Student: What surface does this antibody Fv cover on its target, a DUF29 domain-containing protein from Cyanophyceae?

Tutor: A mostly helical, acid-rich face and an adjoining loop. All structures and binding changes here are computed by a model, with nothing measured in the lab.

Student: Here are the sequences, each chain numbered sequentially.

Target: MEELLILKELLHEGKVSEALELVEELEEMSKSDKLNKIFSYGIIVLLHLIKRAAEKRSTKSWETSIFNSVKQIQRTNQRPKGKGYYLQEDELLETLEDAYESALRKAALEAFEGGYTADELCNLVNQDAVIREAMDLILGREN

Starting design: VH: QVQLLESGAELARPGASVKLSCKASGYTSTGPIMQWVRQRPGQGLEWIGAIYLNFGATRYSQKFKGKATLTADTSSSTASMQLSSLASEDSAVYYCARKRYLWAYWGQGTSVTVSS VL: DIQMTQSPSSLSASLGGKVTITCKANQDISKLIAWYQHKPGKGPRLLIYYASTLASGISSRFSGSGSGRDYSFSISNLEPEDAATYYCLQGYTNLRTFGGGTKLEIK

Computed backbone of the complex, before any changes:
Amino acid sequence: MEELLILKELLHEGKVSEALELVEELEEMSKSDKLNKIFSYGIIVLLHLIKRAAEKRSTKSWETSIFNSVKQIQRTNQRPKGKGYYLQEDELLETLEDAYESALRKAALEAFEGGYTADELCNLVNQDAVIREAMDLILGREN
Amino acid sequence: QVQLLESGAELARPGASVKLSCKASGYTSTGPIMQWVRQRPGQGLEWIGAIYLNFGATRYSQKFKGKATLTADTSSSTASMQLSSLASEDSAVYYCARKRYLWAYWGQGTSVTVSS
Amino acid sequence: DIQMTQSPSSLSASLGGKVTITCKANQDISKLIAWYQHKPGKGPRLLIYYASTLASGISSRFSGSGSGRDYSFSISNLEPEDAATYYCLQGYTNLRTFGGGTKLEIK
């Protein structure tokens, strides 16, 4: 990774302040990468929860997609060696809220064989309830 | 830092209409729902309705159907509420609120006074 | 529509004390309830969401609990700044409903 080579060079040259600034940039980039992955898997979780809520049914395929995507979110969010999480609960919630429109638009293409617009589908489904269910699955909560 | 900036106070005559606006500033990344709430003098908070800013879907409390009309302009991140056929009972402070943690962000309130 | 019955409508308490406010829904709302503080001249402030989760930046003196139809909200170690009106809000349906509010005065 070229940034690590630059970091080594700064340290060898005794440019500690510049090295620390690069470390801060690398940490922000790593968190941003985790956030983008969680966002993408969040769309998949929310998509299937929206379809399940709207159509009042589920399939083995949908339940498998939900399960696998939840596991990927959990794995992506866990810092190495038990050092906590990249996104805290409020950041996870924000990420799911940001993903919801994309999930709703995808669900509108699929639910009822595409018989509803996203506008119509959003009236059939309670966003707060769907996001709460996704949060409970990701955090391992009963309820 | 997200801020919701509401339009200024309104003074109106009975039977007139007013249009209130609420503009989001700061980081607002996706699919926001804008909520509208009022408080009449000496009364509690009343939910008026909601609008999905990016595609215009609306919901209204039954009490406010025909009274309030919610619209949005996604290019400016602005939601608007038109109140029609104003009467003295429409004198209130009107708030917008945005969904983060079940409405964590609120505007400062817009006072509407209806007097003859 | 879901009705939220909030009790009491007003309350007086002493500094350092504790108060509890309740909201009862006319149906199960599965913990989709939030609690707000409202002071004159300011927008409402979110304190608690999902029945018991403390909002970011909110003192742990505030707490919430409940399930099904019955929910409680408490403030411990009352401070002068806690004088306000408090509201519950259900988020279980797409048609939101506030409780009637509780005005808290600090003696």

The first trial changes light-chain Arg96 to Tyr. What happens?

Tutor: Predicted binding is about the same. A salt bridge to the target's Asp128 becomes a hydrogen bond, apparently an even trade. The starting design stays.

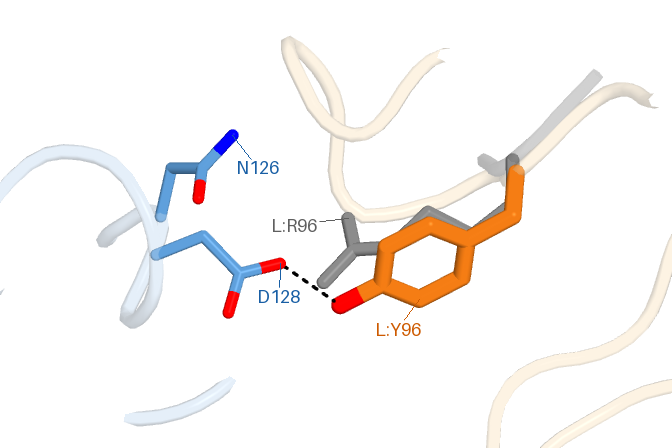
Light-chain Arg96 to Tyr near Asn126 and Asp128, with the old side chain gray, the new orange and target residues blue. Dashes in these pictures mark polar contacts in a single prediction; only those that persist from model to model count as bonds in the text.

Student: What about heavy-chain Tyr27 to Pro with Asn54 to Tyr?

Tutor: Computed binding goes far down. Tyr27 has no steady contact, while Asn54 hydrogen-bonds to the target's Glu101. The variant cannot be placed confidently, and either substitution could be responsible.

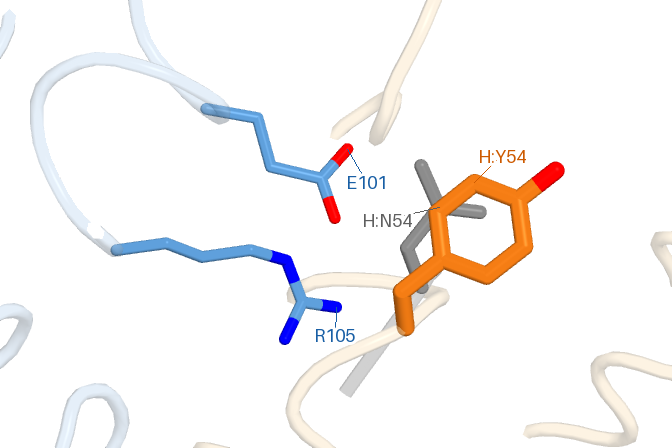
Heavy-chain Asn54 to Tyr near the target's Glu101 and Arg105.

Student: And heavy-chain Ala57 to Val?

Tutor: It underperforms in silico. Alanine sits against the target's Asp119, hydrogen-bonding through its backbone. Branched valine may crowd that spot, though its placement is uncertain.

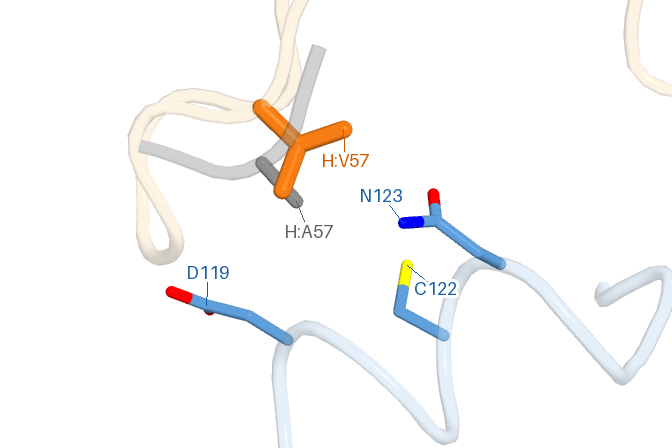
Heavy-chain Ala57 to Val beside the target's Asp119, Cys122 and Asn123.

Student: How does light-chain Ser30 to Asp fare?

Tutor: Predicted binding is stronger. This CDR-L1 position keeps its backbone hydrogen bond to the target's Arg132 and adds a salt bridge, the likely source of the gain. Light-chain Ser56 also comes to touch the target's Asp90. This becomes the best design so far.

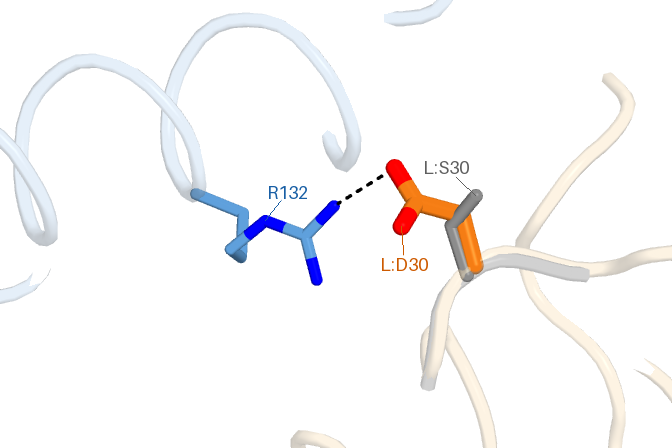
Light-chain Ser30 to Asp beside the target's Arg132.

Student: What does heavy-chain Tyr52 to Gly do?

Tutor: The modelled interaction gets much weaker. The CDR-H2 ring rests against the target's Leu104 and Cys122. Glycine probably leaves a gap, although no reliable pose emerges.

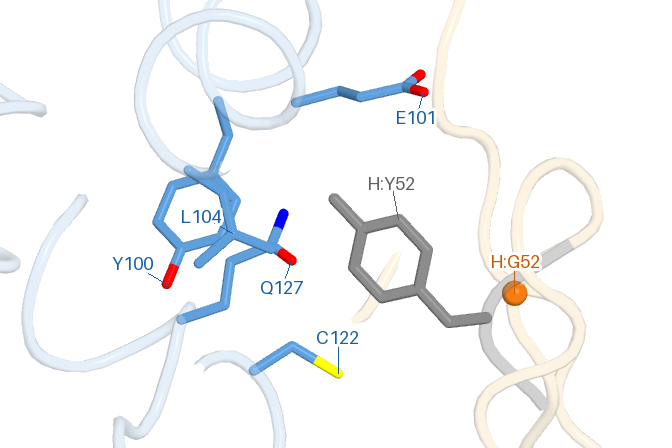
Heavy-chain Tyr52 to Gly, overlaid on the earlier pose, near the target's Leu104 and Cys122.

Student: Suppose light-chain Tyr49 goes to Gly and Asn94 to Thr?

Tutor: That variant is far less likely to bind, by the model. Framework Tyr49 covers the target's Leu93, and Asn94 hydrogen-bonds to its Asn123 backbone. Either loss could matter, and the new arrangement is unclear.

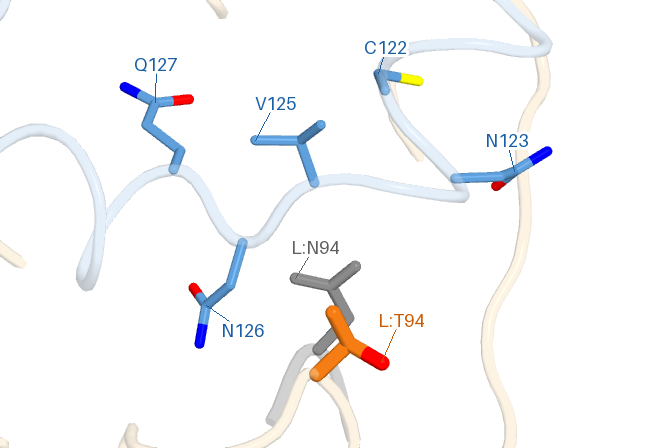
Light-chain Asn94 to Thr near the target's Asn123 and Asn126.

Student: What about heavy-chain Tyr27 to Trp?

Tutor: Computed binding hardly moves. Tyrosine only grazes the target's Asp98 and tryptophan makes no lasting contact, so the position seems peripheral. Tyr27 stays.

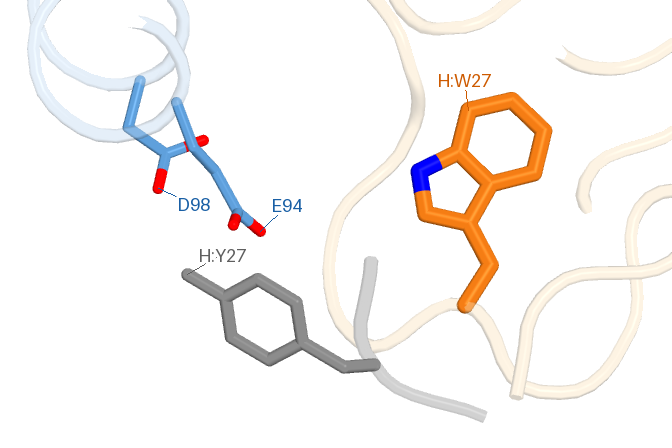
Heavy-chain Tyr27 to Trp near the target's Glu94 and Asp98.

Student: And heavy-chain Arg100 to Met?

Tutor: The two perform about equally in silico. Arginine's salt bridges to the target's Glu94 and Asp98 vanish, and methionine lies against Gln127. Heavy-chain Lys99 switches from Asp128 to Glu94, perhaps compensating. Arg100 is kept.

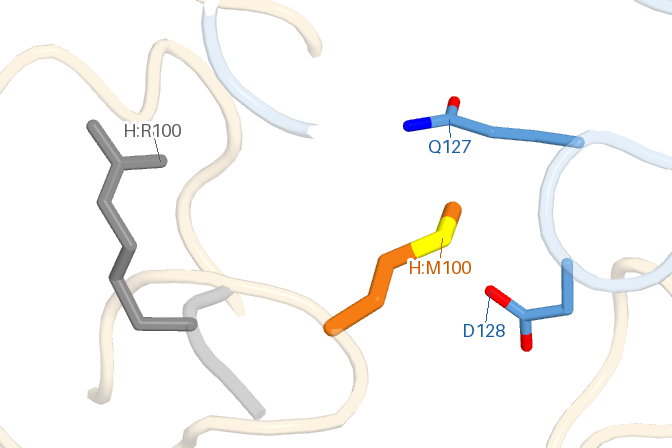
Heavy-chain Arg100 to Met near the target's Gln127 and Asp128, with the old binder overlaid on the new pose.

Student: What does light-chain Arg96 to Tyr do with Asp30 present?

Tutor: Now the modelled interaction gets stronger. Replacing the salt bridge, tyrosine both hydrogen-bonds to the target's Asp128 and presses against it. Heavy-chain Leu102 also gains contacts with the target's Leu93 and Glu97. That closer fit may explain why the same substitution helps here, and it joins the best design so far.

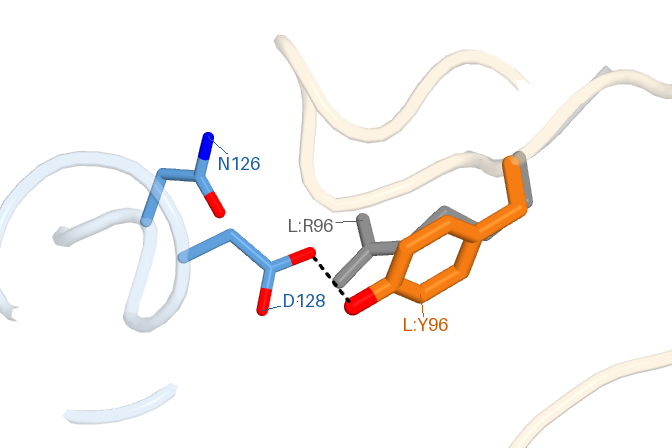
Light-chain Arg96 to Tyr beside the target's Asn126 and Asp128.

Student: How about heavy-chain Thr30 to Gly?

Tutor: Predicted binding is weaker. Threonine brushes the target's Asp98 and Glu101, glycine only Asp98. Such faint contacts explain little; glycine may loosen CDR-H1.

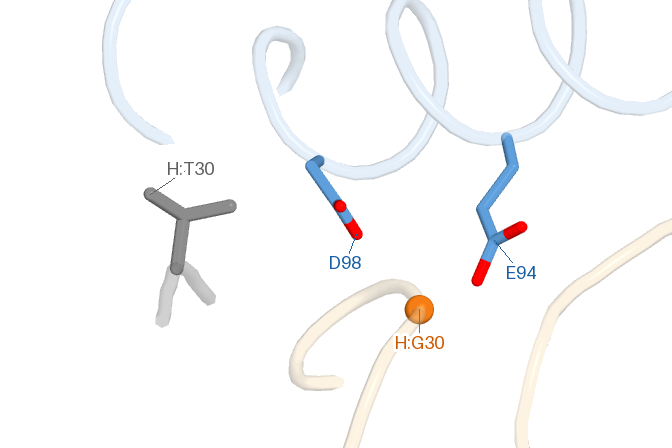
Heavy-chain Thr30 to Gly near the target's Glu94 and Asp98, with the old binder overlaid on the new pose.

Student: And light-chain Tyr49 to Asn with Asn94 to Gln?

Tutor: Computed binding goes down sharply. Gln94 still meets the target's Asn126, but Asn49 scarcely reaches Leu93, which heavy-chain Leu102 also leaves. Light-chain Lys31 approaches the like-charged Arg132 of the target. Lost hydrophobic cover is a plausible cause, though neither substitution is isolated.

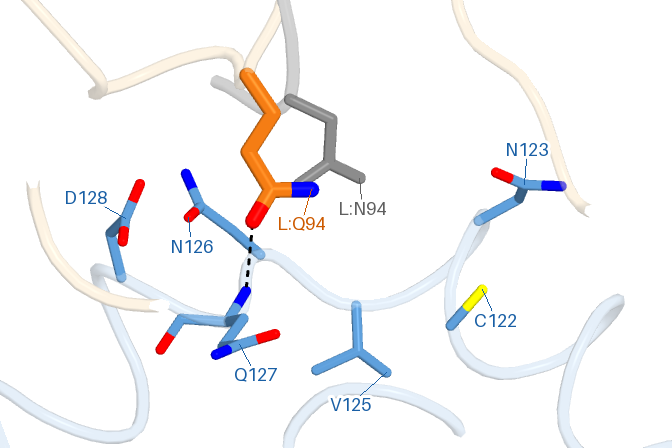
Light-chain Asn94 to Gln beside the target's Cys122 through Asp128.

Student: What follows from light-chain Asp30 to Asn?

Tutor: It underperforms badly in silico. The backbone bond to the target's Arg132 survives, but the salt bridge and a hydrogen bond to Asn143 disappear. The side chains are similar in size, which points to the negative charge as important.

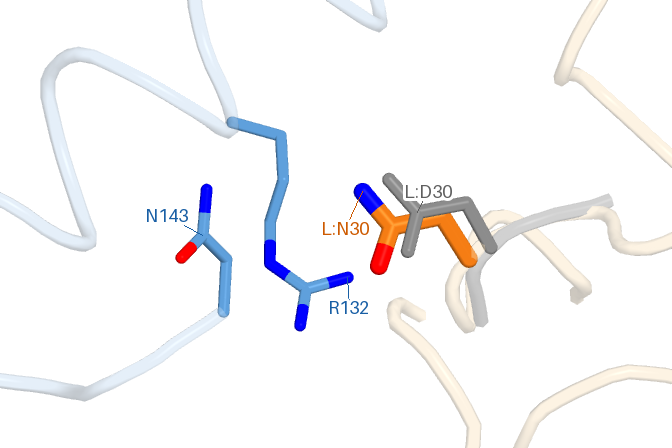
Light-chain Asp30 to Asn near the target's Arg132 and Asn143.

Student: What about light-chain Ser56 to Tyr plus Asn94 to Ala?

Tutor: Predicted binding is much weaker. Tyrosine touches the target's Asp90 without serine's hydrogen bond, alanine hardly reaches Asn126, and heavy-chain Leu102 slips off Leu93. The two substitutions' effects cannot be separated.

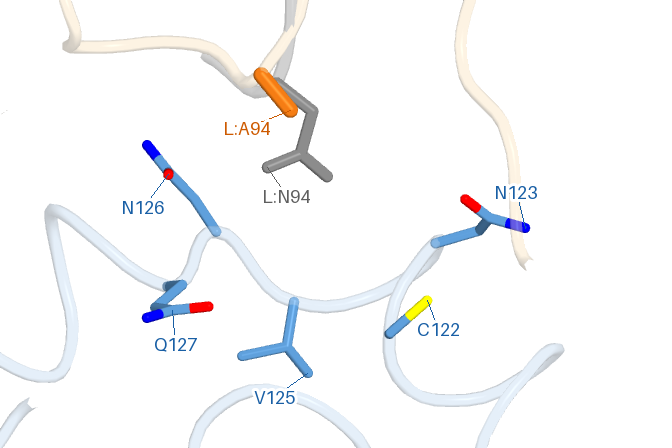
Light-chain Asn94 to Ala near the target's Asn123 and Asn126.

Student: And heavy-chain Lys99 to Ser with light-chain Tyr96 to Arg?

Tutor: The modelled interaction gets far weaker. Both positions contact the target's Asp128. Serine loses it altogether, while arginine swaps tyrosine's hydrogen bond and packing for a salt bridge. Reverting to arginine presumably gives up the earlier gain; serine's share is unknown.

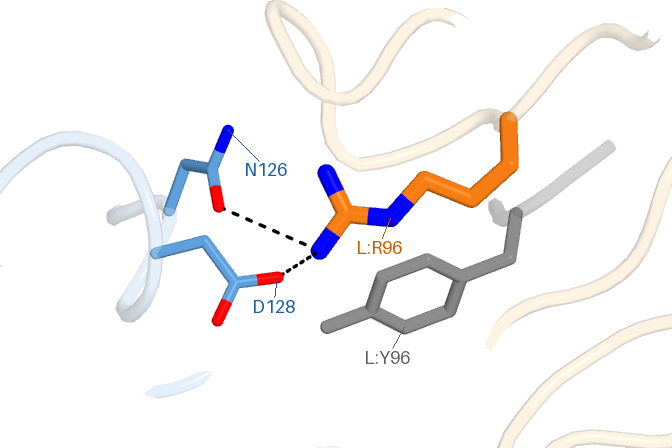
Light-chain Tyr96 to Arg beside the target's Asn126 and Asp128.

Student: How does heavy-chain Phe55 to Glu fare?

Tutor: It is much less likely to bind, by the model. Phenylalanine nestles among the target's Glu101, Leu104, Arg105, Ala118, Asp119 and Cys122. A carboxylate probably suits neither the greasy residues nor the acids, but there is no dependable pose to confirm that.

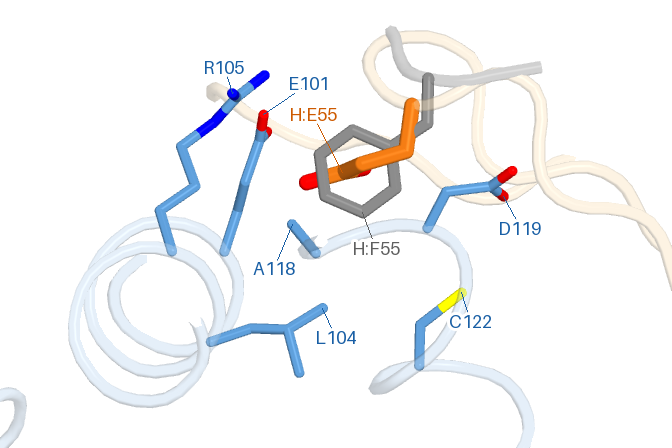
Heavy-chain Phe55 to Glu, overlaid on the earlier pose, near the target's Glu101, Leu104 and Asp119.

Student: And heavy-chain Tyr52 to Ile?

Tutor: Predicted binding is essentially unchanged. Isoleucine keeps the contact with the target's Cys122. Given the glycine result, hydrophobic bulk seems to matter more than the ring. Tyr52 stays.

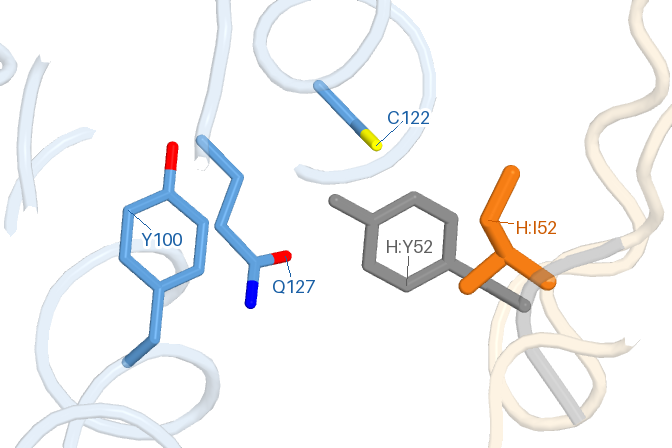
Heavy-chain Tyr52 to Ile near the target's Tyr100, Cys122 and Gln127.

Student: What about heavy-chain Phe55 to Leu with Lys99 to Gln?

Tutor: Computed binding goes up. Of phenylalanine's target contacts, leucine keeps only Glu101, and glutamine replaces the Asp128 salt bridge with a hydrogen bond. Heavy-chain Arg100 regains its salt bridge to the target's Glu94. These contacts do not clearly explain the gain, and neither substitution alone can take credit. Both are carried forward.

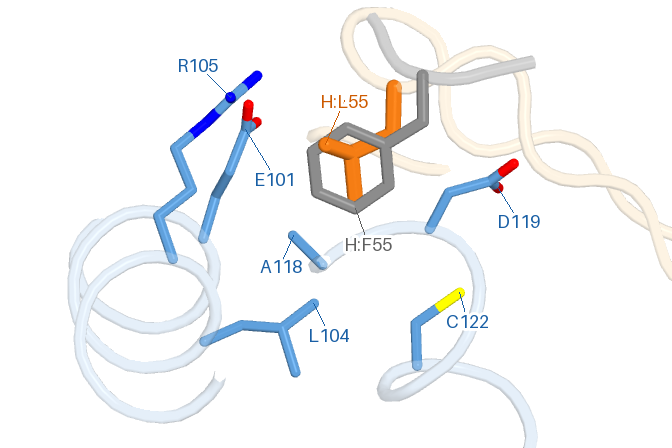
Heavy-chain Phe55 to Leu near the target's Glu101, Leu104 and Arg105.

Student: Which design is best overall?

Tutor: That one, with light-chain Asp30 and Tyr96 and heavy-chain Leu55 and Gln99. Its predicted binding is far stronger than at the start, and its interface is modelled confidently.

Final design: VH: QVQLLESGAELARPGASVKLSCKASGYTSTGPIMQWVRQRPGQGLEWIGAIYLNLGATRYSQKFKGKATLTADTSSSTASMQLSSLASEDSAVYYCARQRYLWAYWGQGTSVTVSS VL: DIQMTQSPSSLSASLGGKVTITCKANQDIDKLIAWYQHKPGKGPRLLIYYASTLASGISSRFSGSGSGRDYSFSISNLEPEDAATYYCLQGYTNLYTFGGGTKLEIK

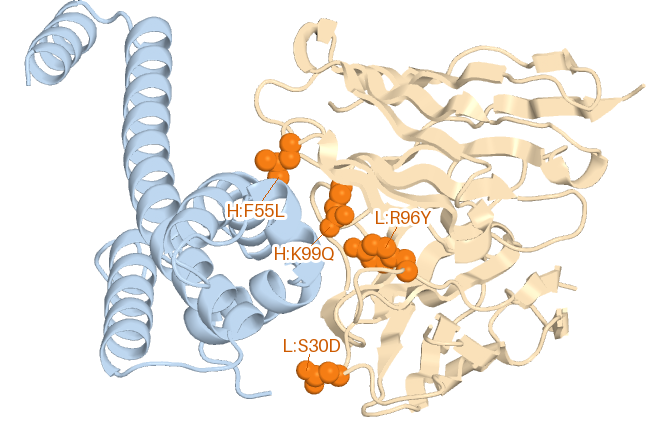
The final complex, target pale blue and binder pale orange, with side chains that differ from the start as orange spheres.

Student: So what does this target want from a binder?

Tutor: The predictions favor a negative charge at light-chain 30, facing the target's Arg132. At its Asp128, the best design uses neutral hydrogen-bond donors, light-chain Tyr96 and heavy-chain Gln99, so an acid need not be met with a base. Heavy-chain Arg100 pairs with the target's Glu94 and Asp98, though methionine is tolerated.

They also favor hydrophobic bulk at heavy-chain 52 against the target's Cys122, a nonpolar side chain at heavy-chain 55, and small alanine at heavy-chain 57. Light-chain Tyr49 and heavy-chain Leu102 cover the target's Leu93. Light-chain Tyr49, Ser56 and Asn94 and heavy-chain Asn54 look worth keeping, although they are changed only in paired substitutions.

The predictions argue against glycine at heavy-chain 30 or 52, glutamate at heavy-chain 55, valine at heavy-chain 57, and removing the charge at light-chain 30.